# Reading an antibody interface with a Sphingomonas DUF6961 protein

The target was a DUF6961 family protein from Sphingomonas, possibly a single domain of it, and the starting design was an antibody Fv.

Target: MTSPQDEQQRRWAEALAFEKQWGVDAPLRIAERIGVVALLGDEQGIARLKQIAACVDQIIQAKVRNAQ

Starting design: VH: QVQLQESGPGLVKPSETLSLTCTVSGGSVSSEYVSWGWIRQPPGKGLEWIGSISYKGKTLYNPSLKSRVTISVDTSKNQFSLKMNSMTAADTAVYYCARHGPSDLSPSSDFDDPNKHYWGQGTLVTVSS VL: QSALTQPPSVSGAPGQRVAISCTGSSARILRFYVIHWYQQLPRTAPKLLIYGNNKRASGVPDRFSGSQSGTSASLVITGLQPEDEADYFCQSFDIWESRRVFGTGTKVTVL

Structure prediction before any mutation:
């Protein structure tokens, strides 16, 4: 049984993987992938990638605050 | 190589429906990894994206216009079209058809080269009684 | 309700450098944006100038360059020429609203 907490943990894990792989480029890479899946009409892919993007944005915001 | 040409009435009465057609030549409206869009520009003002239809048939509309806009493709005529209901004087503008690259998002993909970003010459539509 | 703001005008003498900023309505918005720039000469359709933040379209001189940071994008024209007098627009896709957005536009005047 998949809970809302399990889904949120998945999105965070995916976002951390994106940030680890792409660093400062992670937002642009997610935006690129959203553009591709939008052309294909993959609405579930768009929704998933937006959730990952929101998590990546929070990771970056936390890093900016800690560096200041 | 690809050319886009808008066609349709230059004058529309208030409350009526605008219908514009864009004819694609030198390429196919079914070309992969592109979207076909409509943009407008009121005289002396900035550009407003109206909406687009992707090569897979996925439509996206500007939320401020979505309730009265329909974009469609006619592959047999190699055309795509705009319908906009309930026209008012505020809708007076030059209307452009355009080919968009892959969602305008890809900085590094071969899909997003400059040849996928092309505009028609534009057609003035005046809304007047 | 443009999500991308540009200065209304900039000017320079021939040979000078001008820069045009493109900023989002919130600081995080440009982190996810790929910025394109268009040149619009009087009474003509916009023409693609820069795509993918910093890539010049075919035939565009290298005195035009683009860049993007996490909070703003910039178009720079060095060696300004009289023919560069035009309107310039940035454009991107807003992933949050799922819509294409144009900047407010900047008129470049060559003195």
């Amino acid at each position: 049984m998949t809970s809302p907490q399990d889904e949120q943990q998945r999105r965070w894990a995916e976002a951390l993987a994106f940030e680890k792989q792409w660093g400062v480029d992670a937002p642009l890479r997610i935006a690129e992938r959203i553009g591709v899946v939008a052309l294909l009409g993959d609405e579930q892919g768009i929704a998933r990638l937006k959730q990952i993007a929101a998590c990546v944005d929070q990771i970056i915001q936390a890093k900016v605050r800690n560096a200041q | 190589q690809v050319q886009l040409q808008e066609s349709g009435p230059g004058l529309v009465k208030p409350s009526e429906t605008l219908s514009l057609t864009c004819t694609v030549s030198g390429g196919s409206v079914s070309s992969e990894y592109v979207s076909w869009g409509w943009i407008r520009q009121p005289p002396g003002k900035g550009l407003e994206w109206i909406g687009s239809i992707s090569y897979k048939g996925k439509t996206l509309y500007n939320p401020s216009l979505k309730s009265r806009v329909t974009i469609s493709v006619d592959t047999s005529k190699n055309q795509f079209s705009l319908k906009m209901n309930s026209m008012t004087a505020a809708d007076t503008a030059v209307y452009y058809c355009a080919r968009h690259g892959p969602s305008d998002l890809s900085p590094s993909s071969d899909f997003d080269d400059p040849n996928k970003h092309y505009w028609g010459q534009g057609t003035l539509v005046t809304v007047s009684s | 309700q443009s999500a991308l703001t540009q200065p209304p005008s900039v000017s320079g003498a021939p040979g000078q450098r001008v820069a045009i900023s493109c900023t989002g309505s919130s600081a995080r918005i440009l982190r996810f944006y790929v910025i394109h720039w268009y040149q619009q000469l009087p009474r003509t359709a916009p023409k693609l100038l820069i795509y993918g933040n910093n890539k010049r379209a075919s035939g565009v001189p290298d005195r035009f360059s683009g860049s993007q940071s996490g909070t703003s994008a910039s178009l720079v024209i060095t060696g300004l020429q009289p023919e560069d007098e035009a309107d310039y627009f940035c454009q991107s896709f807003d992933i949050w609203e799922s819509r294409r957005v144009f900047g407010t536009g900047t008129k470049v005047t060559v003195l």

Numbering runs sequentially along each chain. Binder residues are marked VH or VL, and unmarked residues belong to the target. All structures were modelled, and all effects on binding were predicted from them rather than measured.

The Fv sat against a largely helical surface. CDR-H2 met L39, L40 and the loop residue G41, while CDR-H3 lay along E32, G35 and L39. In CDR-L1, VL R28 and VL R31 formed salt bridges with D57, and CDR-L3 reached I34, K50, A53 and A54. Each variant was built on and compared with the best design so far, called the template.

## 1. VH Y33N and VL F32L

This pair came out behind in the prediction. VH Y33 had only grazed L39, but VL F32 had rested against P27, A53 and D57. Leucine may cover that patch less well than a flat ring, although the variant could not be placed reliably.

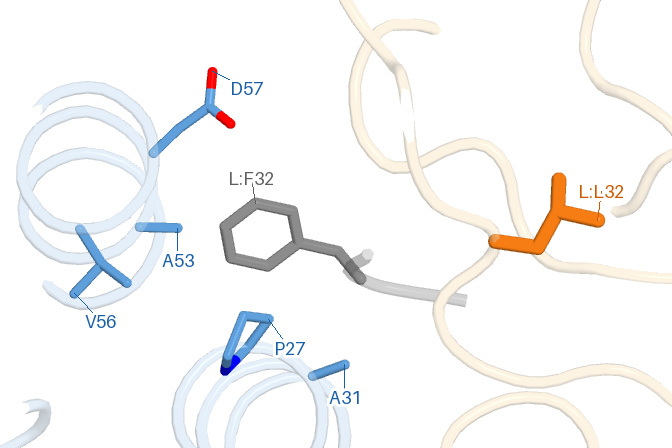
VL F32L overlaid on the template pose near P27, A53 and D57, with the old side chain gray, the new one orange and target residues blue. In every panel, a dashed line is a polar contact in that particular model; the discussion ignores those that don't recur across predictions.

## 2. VH K58G and VH P114S

These substitutions outperformed the template in silico by a wide margin. VH K58 had leaned on G41, whereas glycine only brushed A38 and G41. VH 114 had no lasting contact in either form. Removing a long side chain or a rigid proline may have let the loops settle, since VH S106 gained contact with G35 and VH P107 with A31. Both substitutions entered the template.

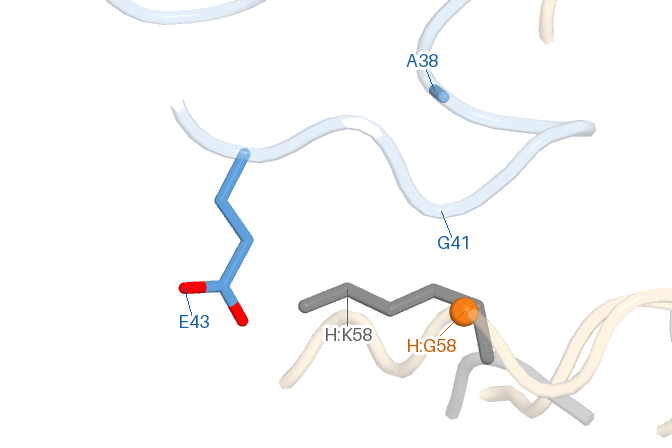
VH K58G beside target A38, G41 and E43.

## 3. VH S106G and VL S98R

The variant came out far behind in the prediction, with no dependable pose. VH S106 had hydrogen-bonded to the E32 backbone, and VL S98 to K50. Glycine lacks the hydroxyl, and arginine would bring positive charge near a lysine, so either could have hurt.

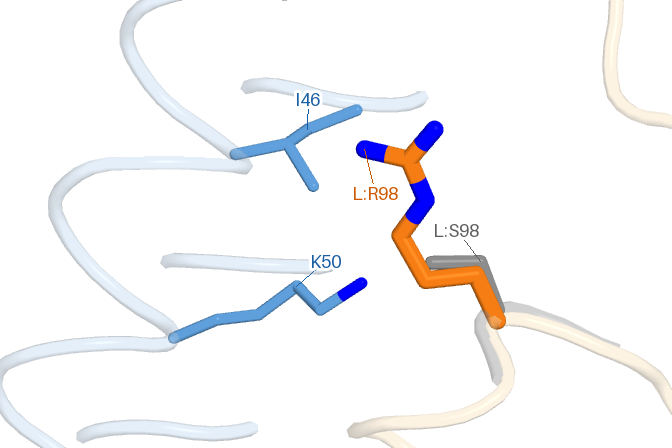
VL S98R overlaid on the template pose near I46 and K50.

## 4. VH S54K, VH P107I and VL Y33M

Together these underperformed badly in silico. Lysine at VH 54 still touched L39 but lost serine's hydrogen bond to its backbone. VH P107 had fitted against L28, A31 and E32, whereas isoleucine reached only L28. Methionine at VL 33 gave up tyrosine's contact with A31, so the interface thinned in several places.

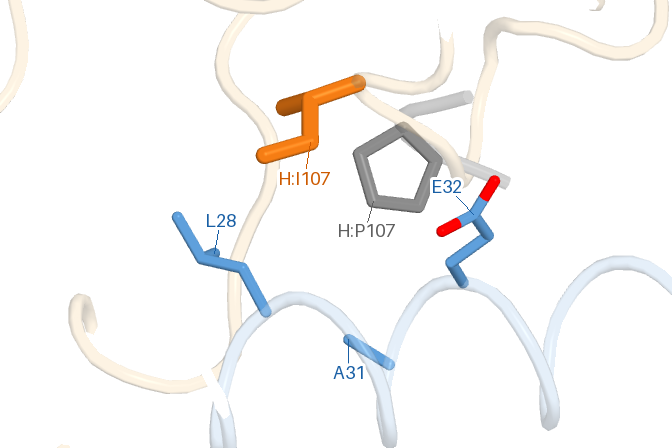
VH P107I beside target L28, A31 and E32.

## 5. VH P107L, VL F32Y and VL Y33F

In the prediction, this combination fell far behind. All three original residues had lain against the helix running from P27 to E32. With no trustworthy pose for the variant, the effect of the leucine could not be separated from that of adding or removing a hydroxyl.

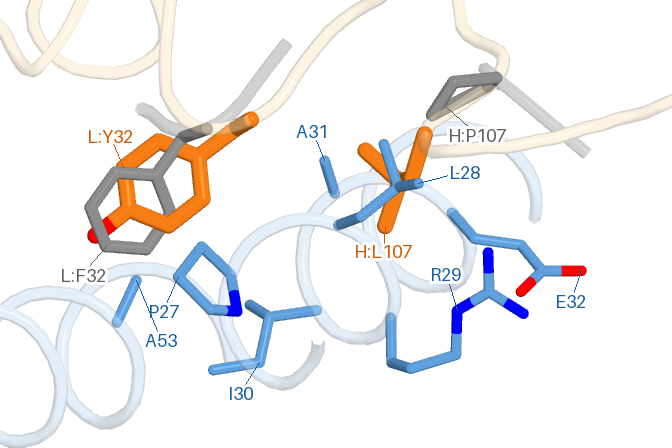
VL F32Y and VH P107L overlaid on the template pose near P27, L28, A31, E32 and A53.

## 6. VH Y33F, VL R31Y and VL F32P

This variant also underperformed heavily in silico, and its placement was uncertain. VH Y33 had been marginal, but the VL substitutions removed both the arginine paired with D57 and the ring beside P27 and A53. Proline may also have distorted CDR-L1.

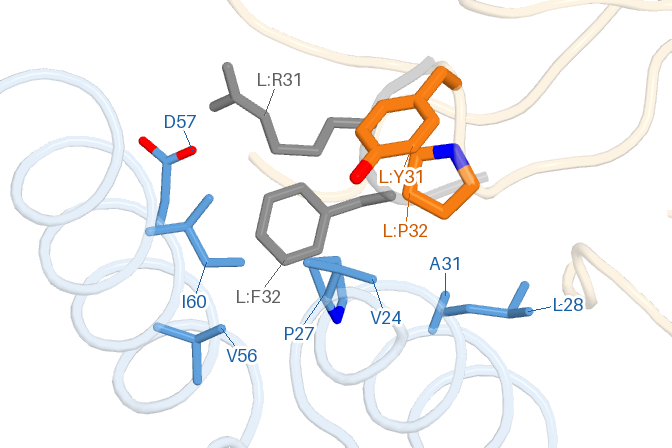
VL F32P and VL R31Y near target P27, V56, D57 and I60.

## 7. VH S54N and VH S108A

The prediction put this pair well behind the template and gave no reliable pose. The serines had hydrogen-bonded to the L39 backbone and to E32, respectively. Alanine cannot replace such a bond, and asparagine, though polar, may have had the wrong reach.

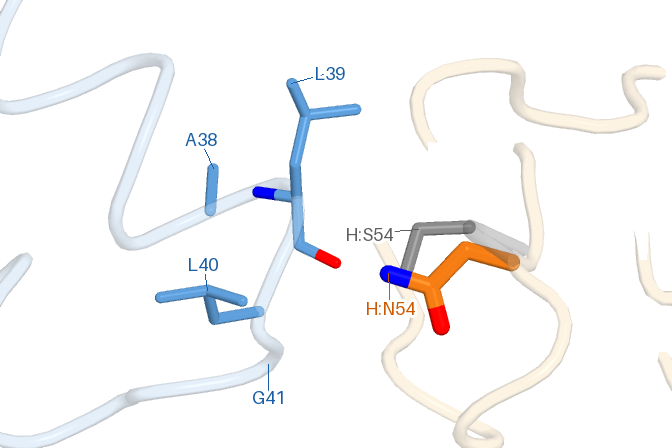
VH S54N overlaid on the template pose near L39, L40 and G41.

## 8. VH S106A and VL R31L

These came out about level in the prediction, and the template was kept. Alanine touched E32 without serine's hydrogen bond, while leucine retained P27 but lost I60 and the D57 salt bridge. The pose shifted, moving the VH S54 hydrogen bond from the backbone of L39 to that of L40. The lost polar contacts were apparently dispensable in this arrangement.

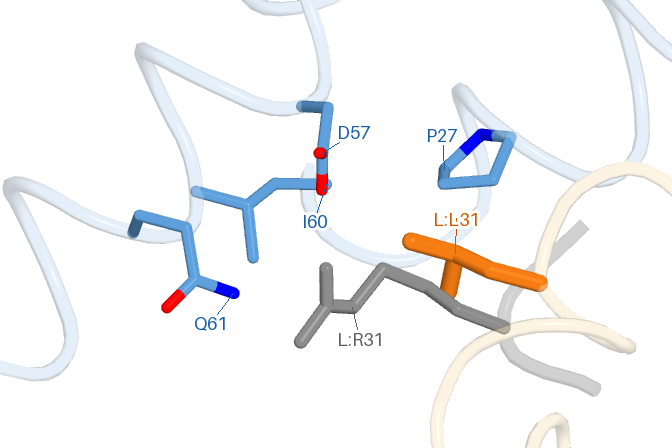
VL R31L near target P27, D57 and I60.

## 9. VH L105T, VL R31L and VL I95W

In silico, the three underperformed sharply. Threonine at VH 105 traded leucine's contact with L39 for A38 and a hydrogen bond to the G35 backbone. Tryptophan at VL 95 engaged I34 and K50 more fully than isoleucine had. However, the pose shifted, VL L31 lost steady contact with the target, and VH S106 lost its bond to E32, which may have outweighed the gains.

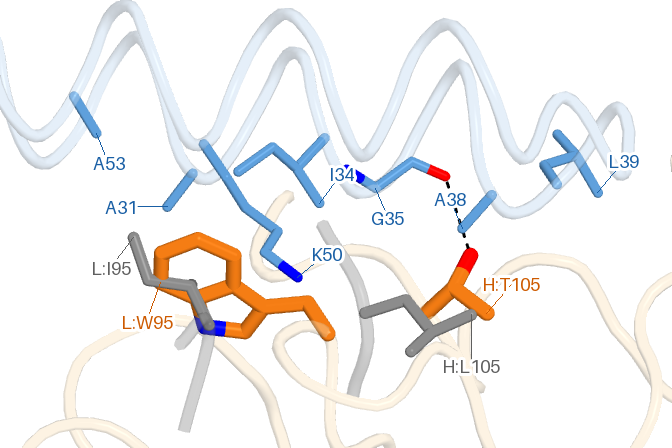
VH L105T and VL I95W near target I34, G35, A38, L39 and K50.

## 10. VH S54L and VH L105Y

This pair finished far behind in the prediction. Tyrosine at VH 105 met G35 and L39, just as leucine had. At VH 54, leucine stayed against L39 but could not bond to its backbone. That missing bond was a plausible cause, though tyrosine's bulk may have contributed.

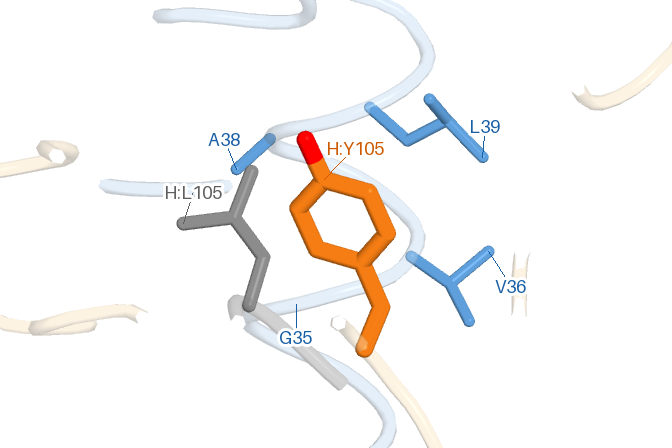
VH L105Y near target G35, V36 and L39.

## 11. VH L105Q, VH P107L and VL R100W

This set came out ahead in the prediction, and all three substitutions joined the template. The pose shifted: VH 105 let go of G35 and L39, and VH 107 moved from L28, A31 and E32 to V36. Tryptophan at VL 100 reached A38, where arginine had made no steady contact. VH S35 gained L39, and VH S54 now bonded to the L40 backbone.

Better coverage of this nonpolar stretch may explain the gain. VH P107L had also appeared in variant 5, so it was no guarantee of improvement.

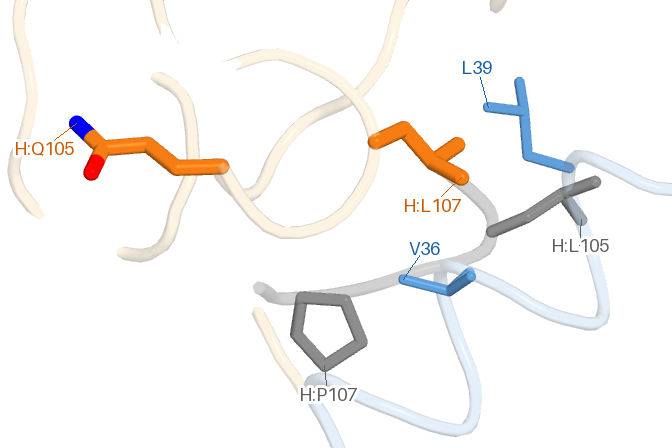
VH P107L and VH L105Q near V36 and L39, with the old binder overlaid on the new pose.

## 12. VH H100N, VL R28N and VL V34K

Against the new template, these underperformed greatly in silico, leaving no credible pose. VH H100 had touched L39, VL V34 had sat against A31 and E32, and VL R28 no longer had a steady partner. Lysine might have paired with E32, but may have been too long for valine's space.

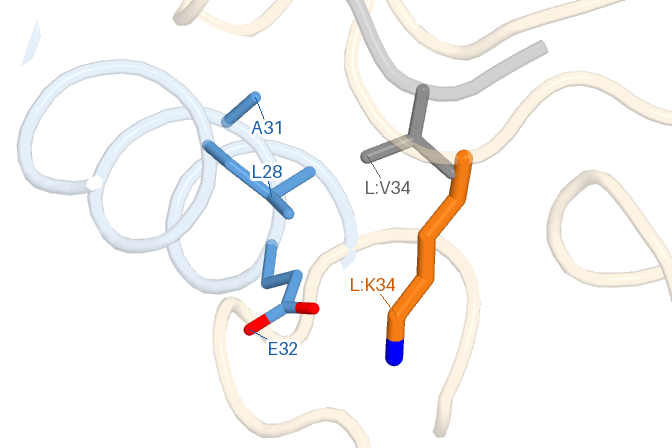
VL V34K overlaid on the template pose near L28, A31 and E32.

## 13. VH P102Y, VL F32S and VL I95F

The variant fell behind in the prediction. Tyrosine at VH 102 added contact with V36 and L40, and phenylalanine at VL 95 kept I34 and K50 but lost I46. VL F32 had spanned P27, I30, A53, V56 and D57, whereas serine touched only L28. VL R31 also left P27 and I60. Uncovering this broad patch probably cost more than the tyrosine supplied.

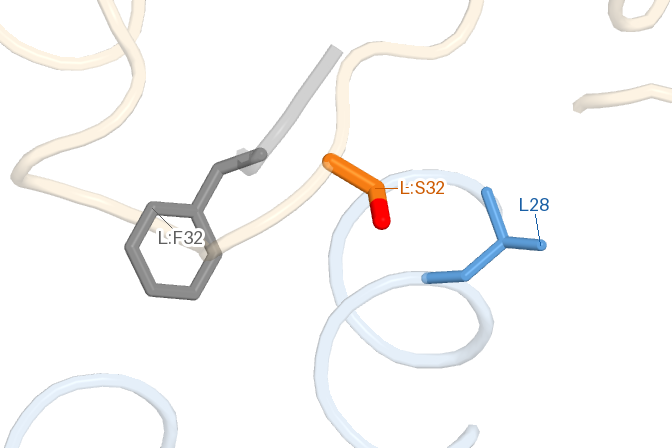
VL F32S near L28, with the old binder overlaid on the new pose.

## 14. VH H100N and VH K116F

These performed much like the template in silico and were not kept. Asparagine at VH 100 loosened the contact with L39, and VH 116 had no stable target contact before or after. The histidine therefore seemed replaceable.

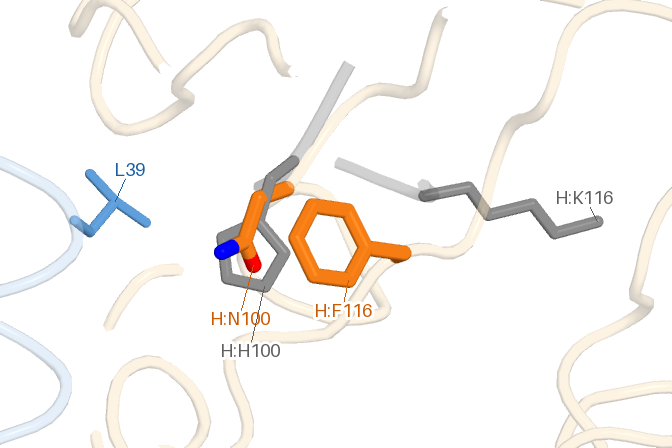
VH H100N and VH K116F, shown with target L39.

## 15. VL R28N and VL V34K

The pair came out far behind in the prediction, again without a reliable pose. These substitutions were thus enough to produce a large loss like that of variant 12. Because VL V34 had contacted A31 and E32 while VL R28 lacked a partner, the lysine was the likelier cause.

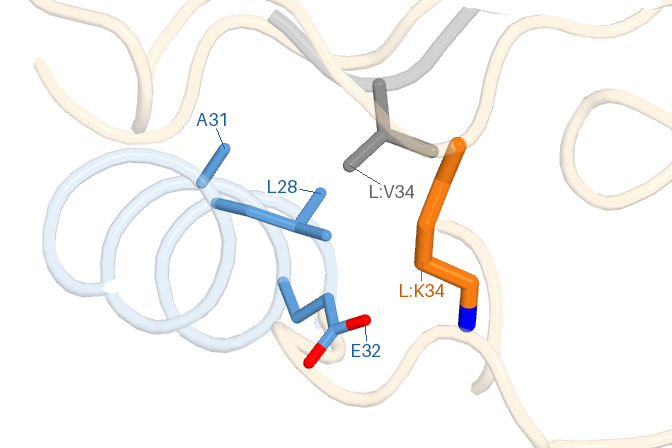
VL V34K overlaid on the template pose beside L28, A31 and E32.

## 16. VH G58F and VH H100K

The prediction showed essentially no change, so the template stood. Phenylalanine lay against G41, which glycine had only skimmed, and lysine preserved histidine's contact with L39. Tolerance of a ring at VH 58 suggested that small size alone did not explain variant 2.

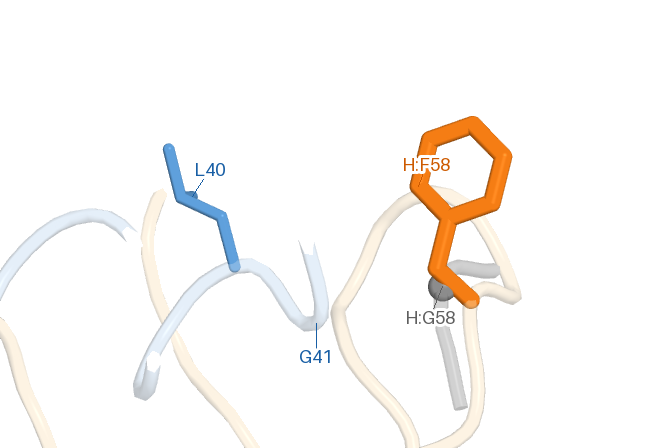
VH G58F beside target L40 and G41.

## 17. VH S35D, VL V34R and VL W100V

This combination underperformed severely in silico and could not be positioned with confidence. It put charges where VH S35 had met L39 and VL V34 had met A31 and E32, and it shrank the side chain facing A38. Burying charge against nonpolar surface is costly, which offered one explanation.

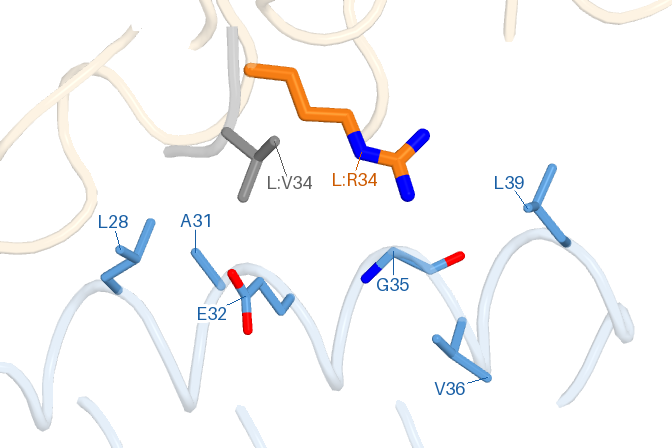
VL V34R near target A31, E32 and G35.

## 18. VH S54P and VH L107F

These came out behind in the prediction. Phenylalanine kept leucine's contact with V36. Proline stayed against L40 but lost serine's hydrogen bond to its backbone, and a new backbone bond between VH G58 and G41 apparently did not compensate.

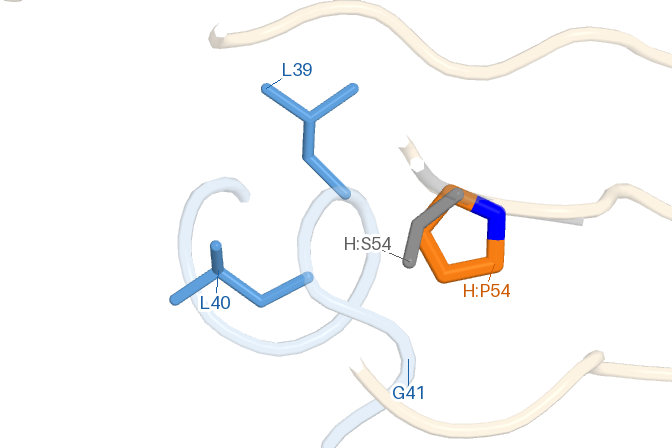
VH S54P beside target L39, L40 and G41.

## The resulting design

The best design was variant 11, carrying VH K58G, VH L105Q, VH P107L, VH P114S and VL R100W. It came out far ahead of the start in the prediction, with a moderately confident interface.

Final design: VH: QVQLQESGPGLVKPSETLSLTCTVSGGSVSSEYVSWGWIRQPPGKGLEWIGSISYKGGTLYNPSLKSRVTISVDTSKNQFSLKMNSMTAADTAVYYCARHGPSDQSLSSDFDDSNKHYWGQGTLVTVSS VL: QSALTQPPSVSGAPGQRVAISCTGSSARILRFYVIHWYQQLPRTAPKLLIYGNNKRASGVPDRFSGSQSGTSASLVITGLQPEDEADYFCQSFDIWESRWVFGTGTKVTVL

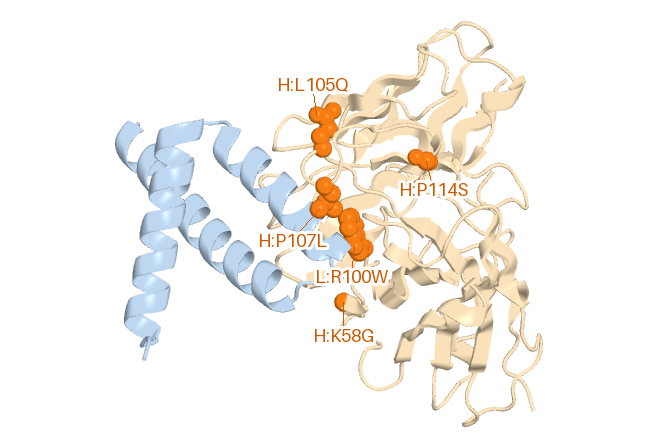
The final complex, with the target pale blue, the binder pale orange and side chains that differ from the start as orange spheres.

## What this target wants

The predictions favored broad nonpolar coverage. VL F32 covered the patch around P27, I30, A53 and V56, while VL F93, VL I95, VL W96 and VL W100 together covered I34, A38, I46, K50 and A54. VH L107 met V36, and VH S35 and VH Y55 met L39 and L40, respectively.

Among polar contacts, the predictions favored a small hydrogen-bonding serine at VH 54, facing the backbone at the helix end. Salt bridges joined VL R31 to D57 and VH K66 to E43, though the former could be lost in one arrangement and the latter was never tested. VH 58 and VH 100 appeared tolerant.

The changes to avoid were replacing VH S54 or VL F32, and putting a long, positively charged side chain in place of the compact VL V34. Every variant that did so came out behind in the prediction, although each also carried other substitutions.